Changes to a minibinder against a DUF892 family protein

The target is a DUF892 family protein from Burkholderiales.

Target sequence: MGVLGQMYRLLTVAGAHEADKASDRRPLQLRLNDARRELDIALDAGRTDTAHLRLMVQEMERTFELRNTHARLLEGQDQEDAAMEIYETNVTDMFAGSVPYERLLQIYTHKKATKEAQRVARACLAHAAVDLDAATRALCLSTLQIPNEIDPE

Starting binder sequence: MSKSASEQLQEGADELKELLRAGKVEASIILFFLKQFAEELVKLNPEESDSINREYDRSERELKEIAEKNQ

A model of the two together, with the target as the first chain:
């Protein structure tokens, strides 16, 4: 196990999410959305005992960010398969941001893994559509549209 | 014989410098990961906080210098 892998393990052990240890096995993004909603309701009700909810939300957000960062570092170390595995975990967890989808699309397209690229493009449009940047959206749409035999006219 | 937390930070920073010198990973990714690691080392080793923070400051400076040379 490399030094960066050891660093990542320390980050994940020390930052364990209390909610993640519960029996809730839904995708992480859905749990995060519920925690955000619960926090919003508490704040609207004027509650002052919200620190635990804020920490729970922050730790789930941080989990996604650390996964994406670790995967990017693994790509830099030429450990593409390990990086892909982490990005796929964020896809399975329905992450609402572009990074895992964009990176996997580049990788699968380069490998000519068309079915996997199409699967990831559909997931991206479904999970990240509201805040998706124009370039990643275009990449998803291009991936899903089989190259037209462009009108020869 | 055990390795201090500041030595662990230095070893991690050295590996991050290699990635940055090679141009394989963006400086912002590298600096974020270093900061997260340093913060967790302080949480796990509060008695070494001063030495960890001194090493973090040095390593951050060195990484930023490498990033500037890459421009």
């Amino acid at each position: 196990m490399g030094v960066l892998g050891q660093m990542y393990r320390l980050l994940t052990v020390a930052g364990a999410h209390e909610a993640d240890k519960a029996s809730d096995r839904r995708p992480l993004q859905l749990r995060l959305n519920d925690a955000r909603r619960e926090l919003d309701i508490a704040l609207d009700a004027g509650r002052t005992d919200t620190a635990h909810l804020r920490l729970m939300v922050q730790e789930m957000e941080r989990t996604f960010e650390l996964r994406n960062t670790h995967a990017r570092l693994l790509e830099g170390q030429d450990q593409e398969d390990a990086a892909m595995e982490i990005y796929e975990t964020n896809v399975t967890d329905m992450f609402a941001g572009s990074v895992p989808y964009e990176r996997l699309l580049q990788i699968y397209t380069h490998k000519k893994a068309t079915k996997e690229a199409q699967r990831v493009a559909r997931a991206c449009l479904a999970h990240a559509a509201v805040d998706l940047d124009a370039a990643t959206r275009a990449l998803c749409l291009s991936t899903l549209q089989i190259p037209n035999e462009i009108d020869p006219e | 014989m055990s390795k201090s937390a500041s030595e662990q930070l230095q070893e991690g920073a050295d590996e991050l410098k290699e990635l940055l010198r090679a141009g394989k990973v963006e400086a912002s990714i590298i600096l974020f990961f270093l900061k997260q690691f340093a913060e967790e080392l302080v949480k796990l080793n509060p008695e070494e906080s001063d030495s960890i923070n001194r090493e973090y400051d040095r390593s951050e400076r060195e990484l930023k210098e490498i990033a500037e040379k890459n421009q």

Every structure described here, and every gain or loss, is computed rather than measured.

The first step applies p.Gly12Phe to the binder's first helix, where the glycine only grazes target Val3, Leu4 and Met7. The variant comes out far behind the starting design in the prediction, with no reliable placement on the target. Probably the helices approach too closely here to admit a ring. The starting design remains the incumbent, the best so far and the basis for the next step.

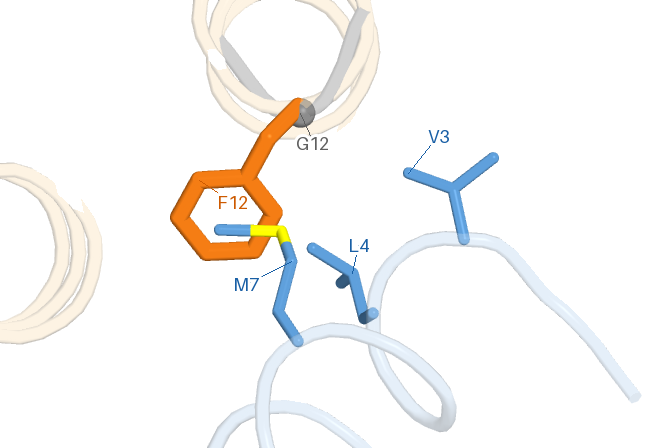
Binder p.Gly12Phe laid onto the earlier pose beside target Val3, Leu4 and Met7, with the old residue gray, the new one orange and the target's residues blue. These views use one predicted model apiece and draw its polar contacts as dashes; the description keeps to bonds found in a majority of the models.

Next come p.Glu26Asp and p.Gln36Tyr. Binder Glu26, in the loop between the first two helices, forms a salt bridge with target Arg72; Gln36, in the second helix, lies against target Leu11 and Leu66 and hydrogen-bonds to Arg62. The pair is predicted to be very harmful and is dropped. The complex becomes uncertain, perhaps because aspartate falls short of the arginine or tyrosine crowds the glutamine's site.

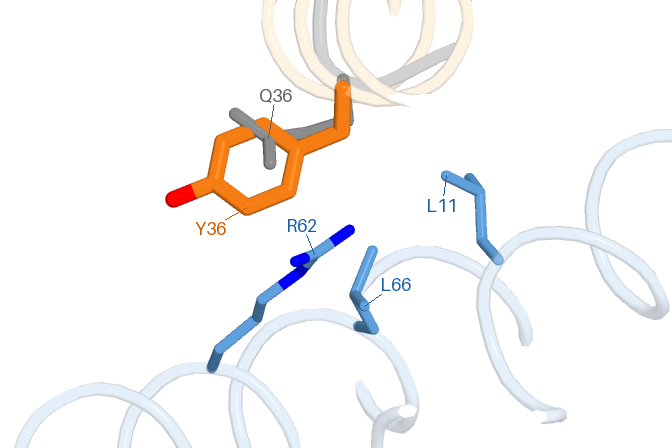
Binder p.Gln36Tyr with target Leu11, Arg62 and Leu66.

Another step combines p.Glu15Val and p.Phe37Tyr. Binder Glu15, in the first helix, touches target Leu4 and hydrogen-bonds to Gln77, while Phe37, in the second, rests on target Met7 and Leu10. This is a much poorer predicted binder, with no trustworthy pose. Valine cannot make the hydrogen bond, though this step cannot separate that loss from the effect of tyrosine's hydroxyl.

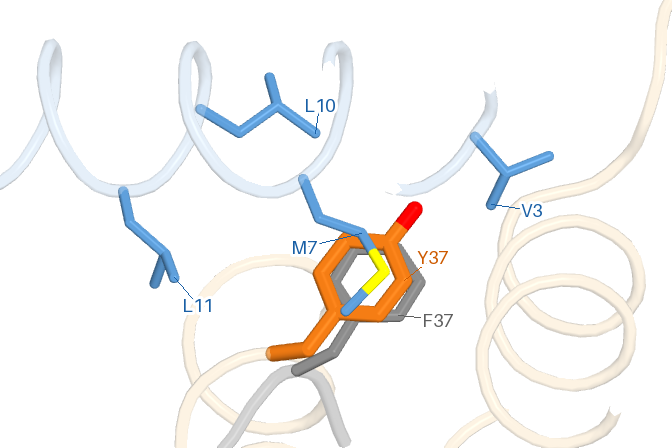
Binder p.Phe37Tyr with target Val3, Met7, Leu10 and Leu11.

With p.Lys24Ser and p.Gln36Leu, the binder's Gln36 changes alongside a loop lysine that touches target Gly76, salt-bridges to Asp78 and makes a backbone hydrogen bond with Arg72. The variant badly underperforms in silico. No dependable complex emerges, plausibly because serine lacks the charge to pair with target Asp78 and leucine cannot hydrogen-bond to Arg62.

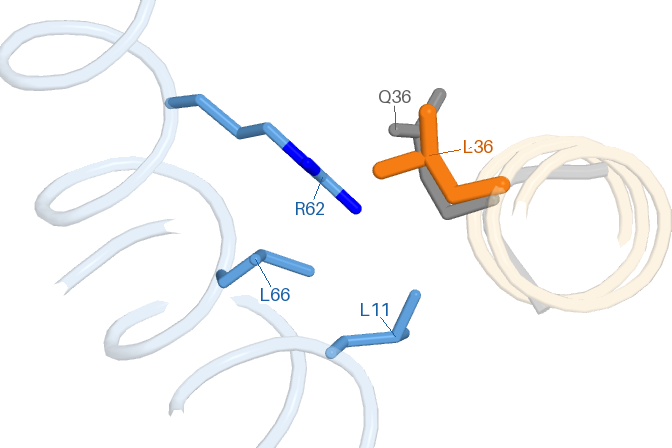
Binder p.Gln36Leu with target Leu11, Arg62 and Leu66.

The following step pairs p.Glu26Arg, at the binder's salt bridge to target Arg72, with p.Phe33Met. Binder Phe33 sits in the second helix among target Met7, Tyr8, Leu11, Thr69 and Leu73. Together the changes are predicted to be strongly deleterious, leaving the pose unresolved. Arginine would face a like charge, and flexible methionine may fill the hydrophobic site less well than a ring.

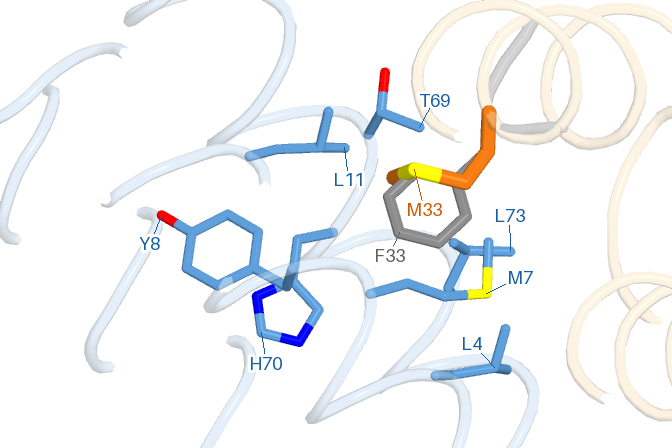
Binder p.Phe33Met amid target Met7, Tyr8, Leu11, Thr69 and Leu73.

Then p.Glu15Met, p.Gln36Leu and p.Phe37Ile arrive together, replacing the binder's hydrogen-bond partners for target Gln77 and Arg62 and its ring over Met7 and Leu10. The design falls far behind in the prediction and cannot be placed with confidence. Extra hydrophobicity apparently does not make up for the lost polar groups and ring.

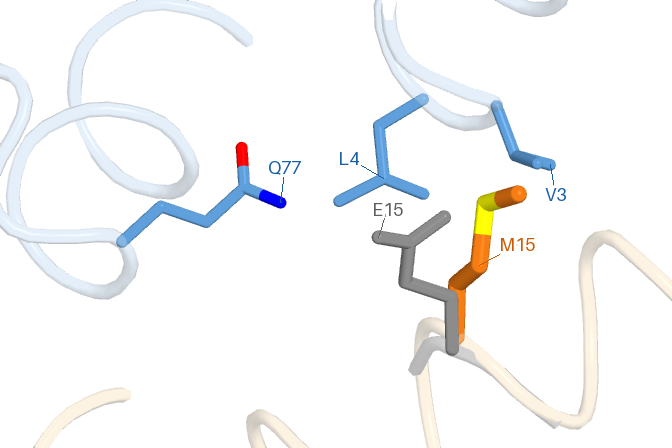
Binder p.Glu15Met laid onto the earlier pose near target Val3, Leu4 and Gln77.

In p.Gln36Glu with p.Leu44Phe, the binder's partner for target Arg62 becomes acidic, and a second-helix leucine that just brushes target Leu10 becomes aromatic. The result is a far poorer predicted binder, without a credible pose. Glutamate could in principle pair with the arginine, but its charge may be costly beside target Leu11 and Leu66, or the new ring may not fit.

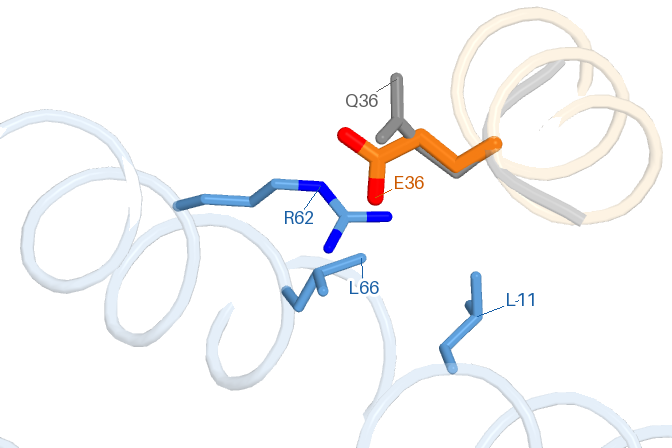
Binder p.Gln36Glu laid onto the earlier pose by target Leu11, Arg62 and Leu66.

The next step makes p.Lys24Arg, at the binder's salt bridge to target Asp78, and p.Glu40Asp, where the second-helix glutamate leans on target Leu11. This combination underperforms severely in silico, and its placement is uncertain. Both changes preserve charge, so the old contacts offer little explanation, although the shorter aspartate has less aliphatic chain to lay against a leucine.

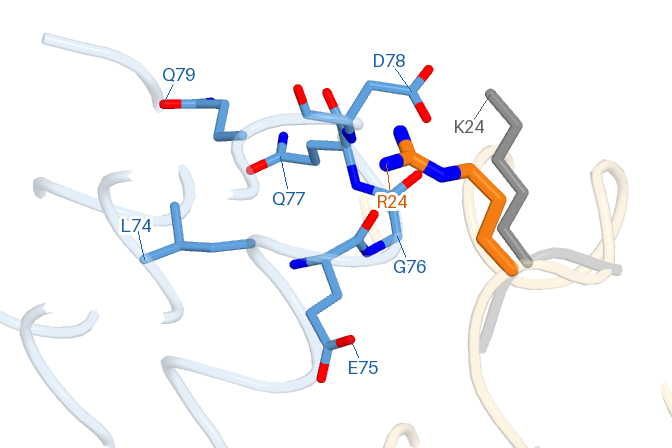
Binder p.Lys24Arg laid onto the earlier pose near target Gly76, Gln77 and Asp78.

On its own, p.Glu15Ile replaces the binder glutamate that meets target Leu4 and Gln77. It is predicted to be highly deleterious, again without a reliable complex. Here the effect belongs to one position, and the likely cause is loss of the polar group that reaches target Gln77. That would also fit the valine and methionine variants.

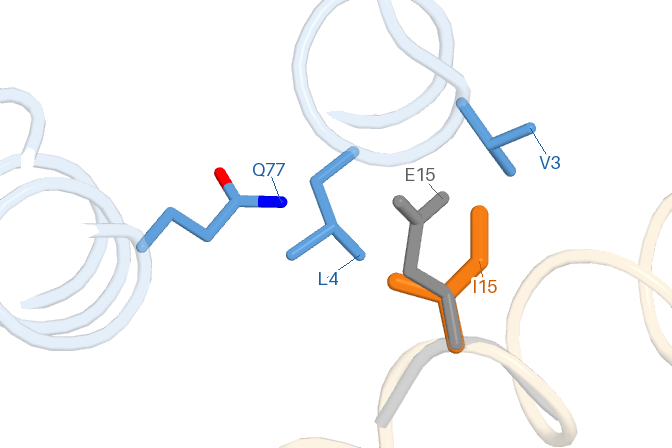
Binder p.Glu15Ile laid onto the earlier pose near target Val3, Leu4 and Gln77.

A further step combines p.Glu26Asp, p.Ile29Val and p.Phe37Met. Binder Ile29, early in the second helix, touches target Thr69, Arg72 and Leu73; Glu26 pairs with that arginine, and Phe37 covers target Met7 and Leu10. The variant comes out behind in the prediction, so the starting design stays. In the binder, Asp26 has no lasting contact, Val29 loses target Leu73 and Met37 loses target Leu10. New contacts from binder Glu15, Leu19 and Phe33 to target Val3, Leu73 and Leu4, respectively, seem not to compensate for the trimmed side chains.

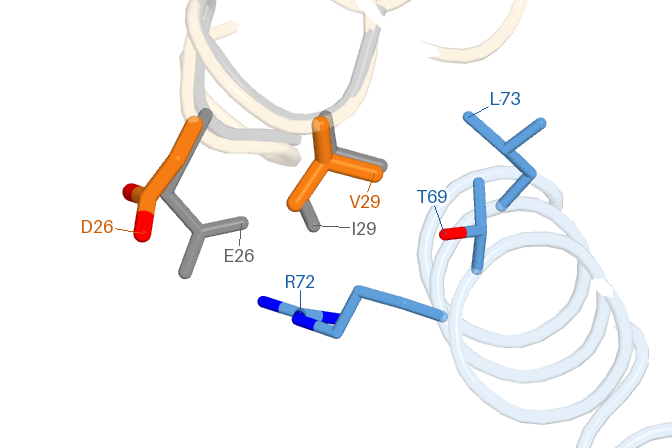
Binder p.Ile29Val and p.Glu26Asp with target Thr69, Arg72 and Leu73.

Now p.Lys24Arg, at the loop position facing target Gly76 and Asp78, is paired with p.Phe32Trp, where the binder's second-helix ring lies on target Glu65 and Thr69. This design outperforms the incumbent in silico and replaces it. Binder Arg24 keeps the lysine's contacts and adds a hydrogen bond to the backbone of target Gly76, while Trp32 extends to target Leu66. Elsewhere, binder Leu19 gains target Leu73 and Glu40 gains target Leu10, whereas Ile29 and Gln36 lose target Leu73 and Leu66, respectively. Either the guanidinium or the broader ring could account for the gain, and the earlier setback with arginine now points more toward p.Glu40Asp.

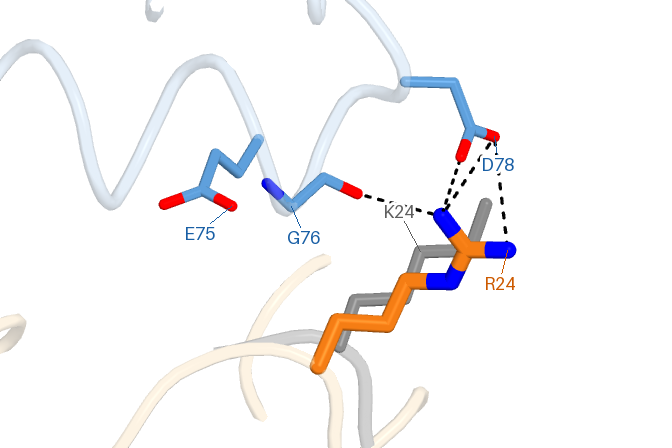
Binder p.Lys24Arg with target Glu75, Gly76 and Asp78.

On this background, p.Glu40Lys reverses the charge of a binder residue resting on target Leu10 and Leu11. The change is predicted to be beneficial and is carried forward. Lysine keeps both contacts, while binder Leu41 reaches target Leu10 and Glu15 reaches target Val3. No new salt bridge explains the gain. A long aliphatic stem may simply suit these leucines, which would fit aspartate's poor showing too.

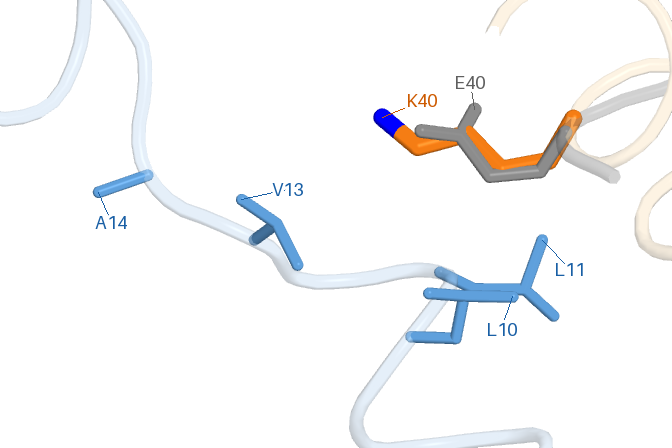
Binder p.Glu40Lys with target Leu10, Leu11, Val13 and Ala14.

Next are p.Glu15Leu and p.Arg24Tyr. Binder Glu15 now touches target Val3, Leu4 and Gln77, and Arg24 engages target Arg72, Gly76 and Asp78. The pair is predicted to be very harmful, with no convincing pose. Both the hydrogen bond to target Gln77 and the salt bridge to Asp78 become impossible, probably leaving this end of the site poorly anchored.

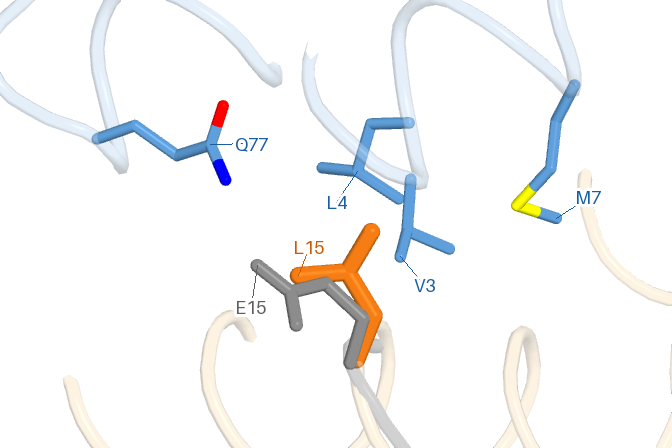
Binder p.Glu15Leu laid onto the earlier pose near target Val3, Leu4, Met7 and Gln77.

The changes p.Val25Tyr and p.Leu44Tyr replace a binder loop valine touching target Leu73 and the leucine beside target Leu10. The design lands far behind the incumbent in the prediction and has no well-defined placement. Either site may lack room for an aromatic ring, consistent with the earlier phenylalanine at binder position 44.

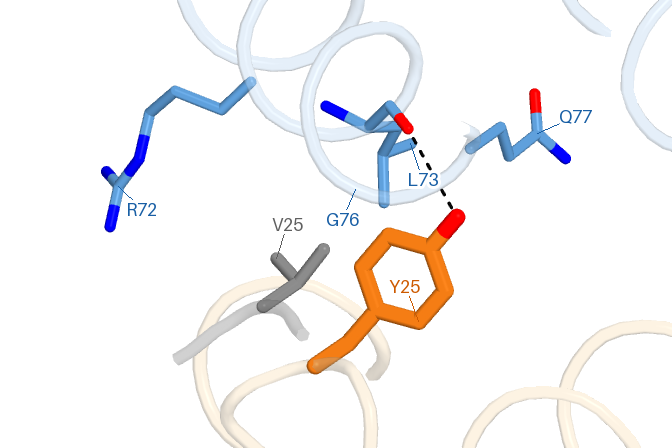
Binder p.Val25Tyr with target Arg72, Leu73, Gly76 and Gln77.

Then come p.Leu19Gln and p.Gln36Val. Binder Leu19, in the first helix, lies across target Leu73, Gly76 and Gln77, and Gln36 touches target Leu11 and hydrogen-bonds to Arg62. This is a poorer predicted binder and is set aside. Binder Gln19 retains only target Gln77, while Val36 touches target Leu11 and Arg62 without the hydrogen bond. Binder Trp32 and Phe37 gain target Arg62 and Leu11, but Leu16 and Phe33 lose target Leu4 and Tyr8. The likely costs are lost hydrophobic cover and a lost polar link.

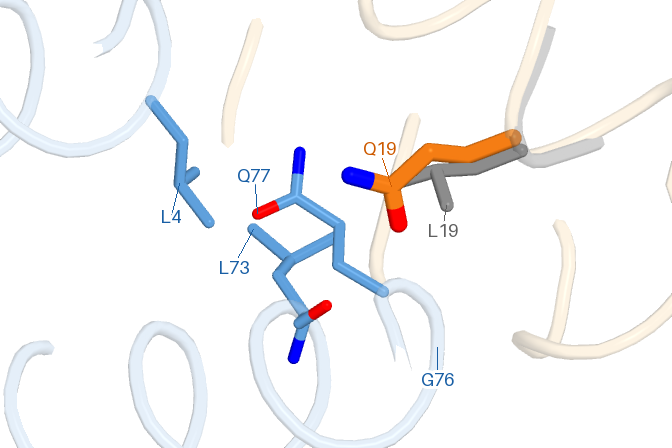
Binder p.Leu19Gln with target Leu4, Leu73, Gly76 and Gln77.

Another step brings p.Phe33Ile, p.Gln36Gly and p.Leu44Asn to the binder's second helix, altering the ring between target Met7 and Leu73, the partner of Arg62 and the leucine against Leu10. The variant underperforms by a wide margin in silico, and its pose is unreliable. Smaller or more polar side chains presumably leave hydrophobic surface uncovered, and glycine may also weaken the helix.

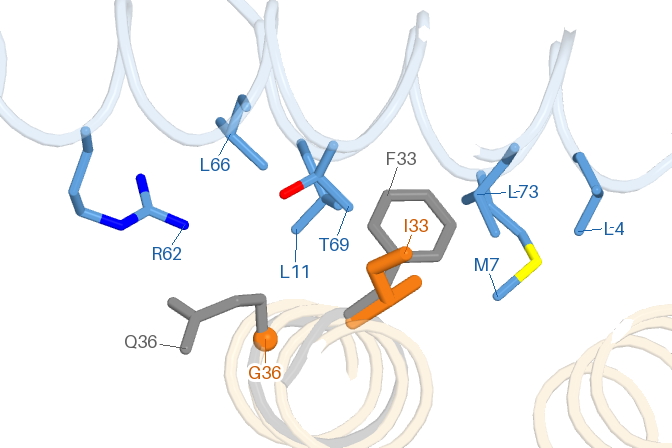
Binder p.Phe33Ile and p.Gln36Gly laid onto the earlier pose near target Met7, Leu11, Arg62, Leu66 and Leu73.

The next combination is p.Ile29Asp, p.Phe37Tyr and p.Ser59Tyr. Binder Ile29 touches target Thr69 and Arg72, Phe37 covers target Met7 and Leu10, and Ser59, in the third helix, has no persistent target contact. The design comes out ahead in the prediction and becomes the incumbent. Binder Asp29 stays against target Thr69 and salt-bridges to Arg72, which loses its bridge to binder Glu26 and its backbone hydrogen bond with binder Arg24. Binder Tyr37 keeps the old ring's contacts, and Tyr59 remains off the interface. Binder Ile30 and Phe33 gain target Leu73 and His70, respectively, while Leu16 loses target Leu4. The relocated salt bridge is a plausible cause, though no change is isolated. Tyrosine's acceptance here suggests that p.Glu15Val drove the earlier loss when paired with it.

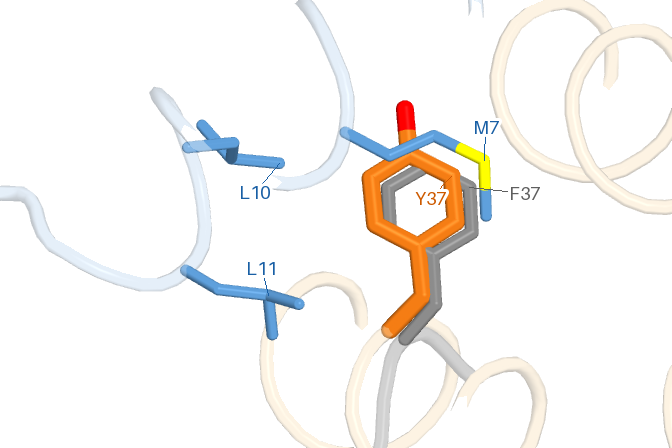
Binder p.Phe37Tyr with target Met7, Leu10 and Leu11.

This design is the overall best, a far better predicted binder than the start, with a confidently modelled interface. It carries p.Lys24Arg, p.Ile29Asp, p.Phe32Trp, p.Phe37Tyr, p.Glu40Lys and p.Ser59Tyr.

Final binder sequence: MSKSASEQLQEGADELKELLRAGRVEASDILWFLKQYAEKLVKLNPEESDSINREYDRYERELKEIAEKNQ

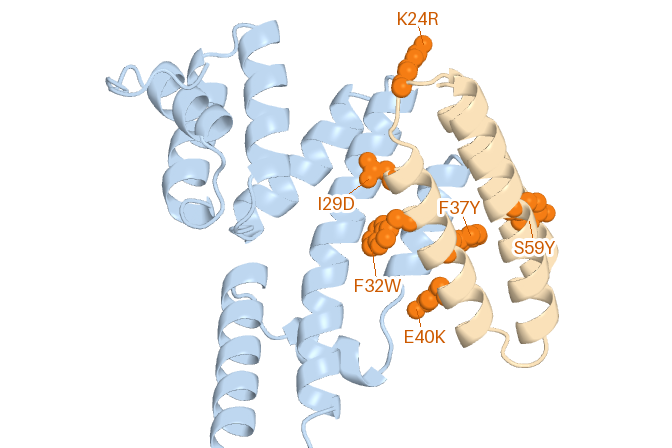
The whole final complex, with the target pale blue, the binder pale orange and side chains that differ from the start as orange spheres.

For this target, the predictions favor a hydrophobic center built on the binder's second helix. Binder Phe33 sits among target Met7, Tyr8, Leu11, Leu66, Thr69, His70 and Leu73, flanked by a broad ring at position 32 and an aromatic at 37. Binder Leu19, Val25 and Ile30 cover target Leu73, while a long lysine at 40, with Leu41 and Leu44, covers target Leu10. Around this center they favor specific polar partners from the binder: glutamate at 15 for target Gln77, a basic residue at 24 for target Asp78, an acid at 29 or 26 for target Arg72, and glutamine at 36 for target Arg62.

The predictions disfavor bulk at binder Gly12 and a hydrophobic replacement for Glu15, each seen in isolation. On the weaker evidence of combined changes, they also argue against replacing binder Gln36, giving up the rings at 33 or 37, putting a polar residue at 19, shortening the side chain at 40, removing the positive charge at 24, or adding aromatics at 25 and 44.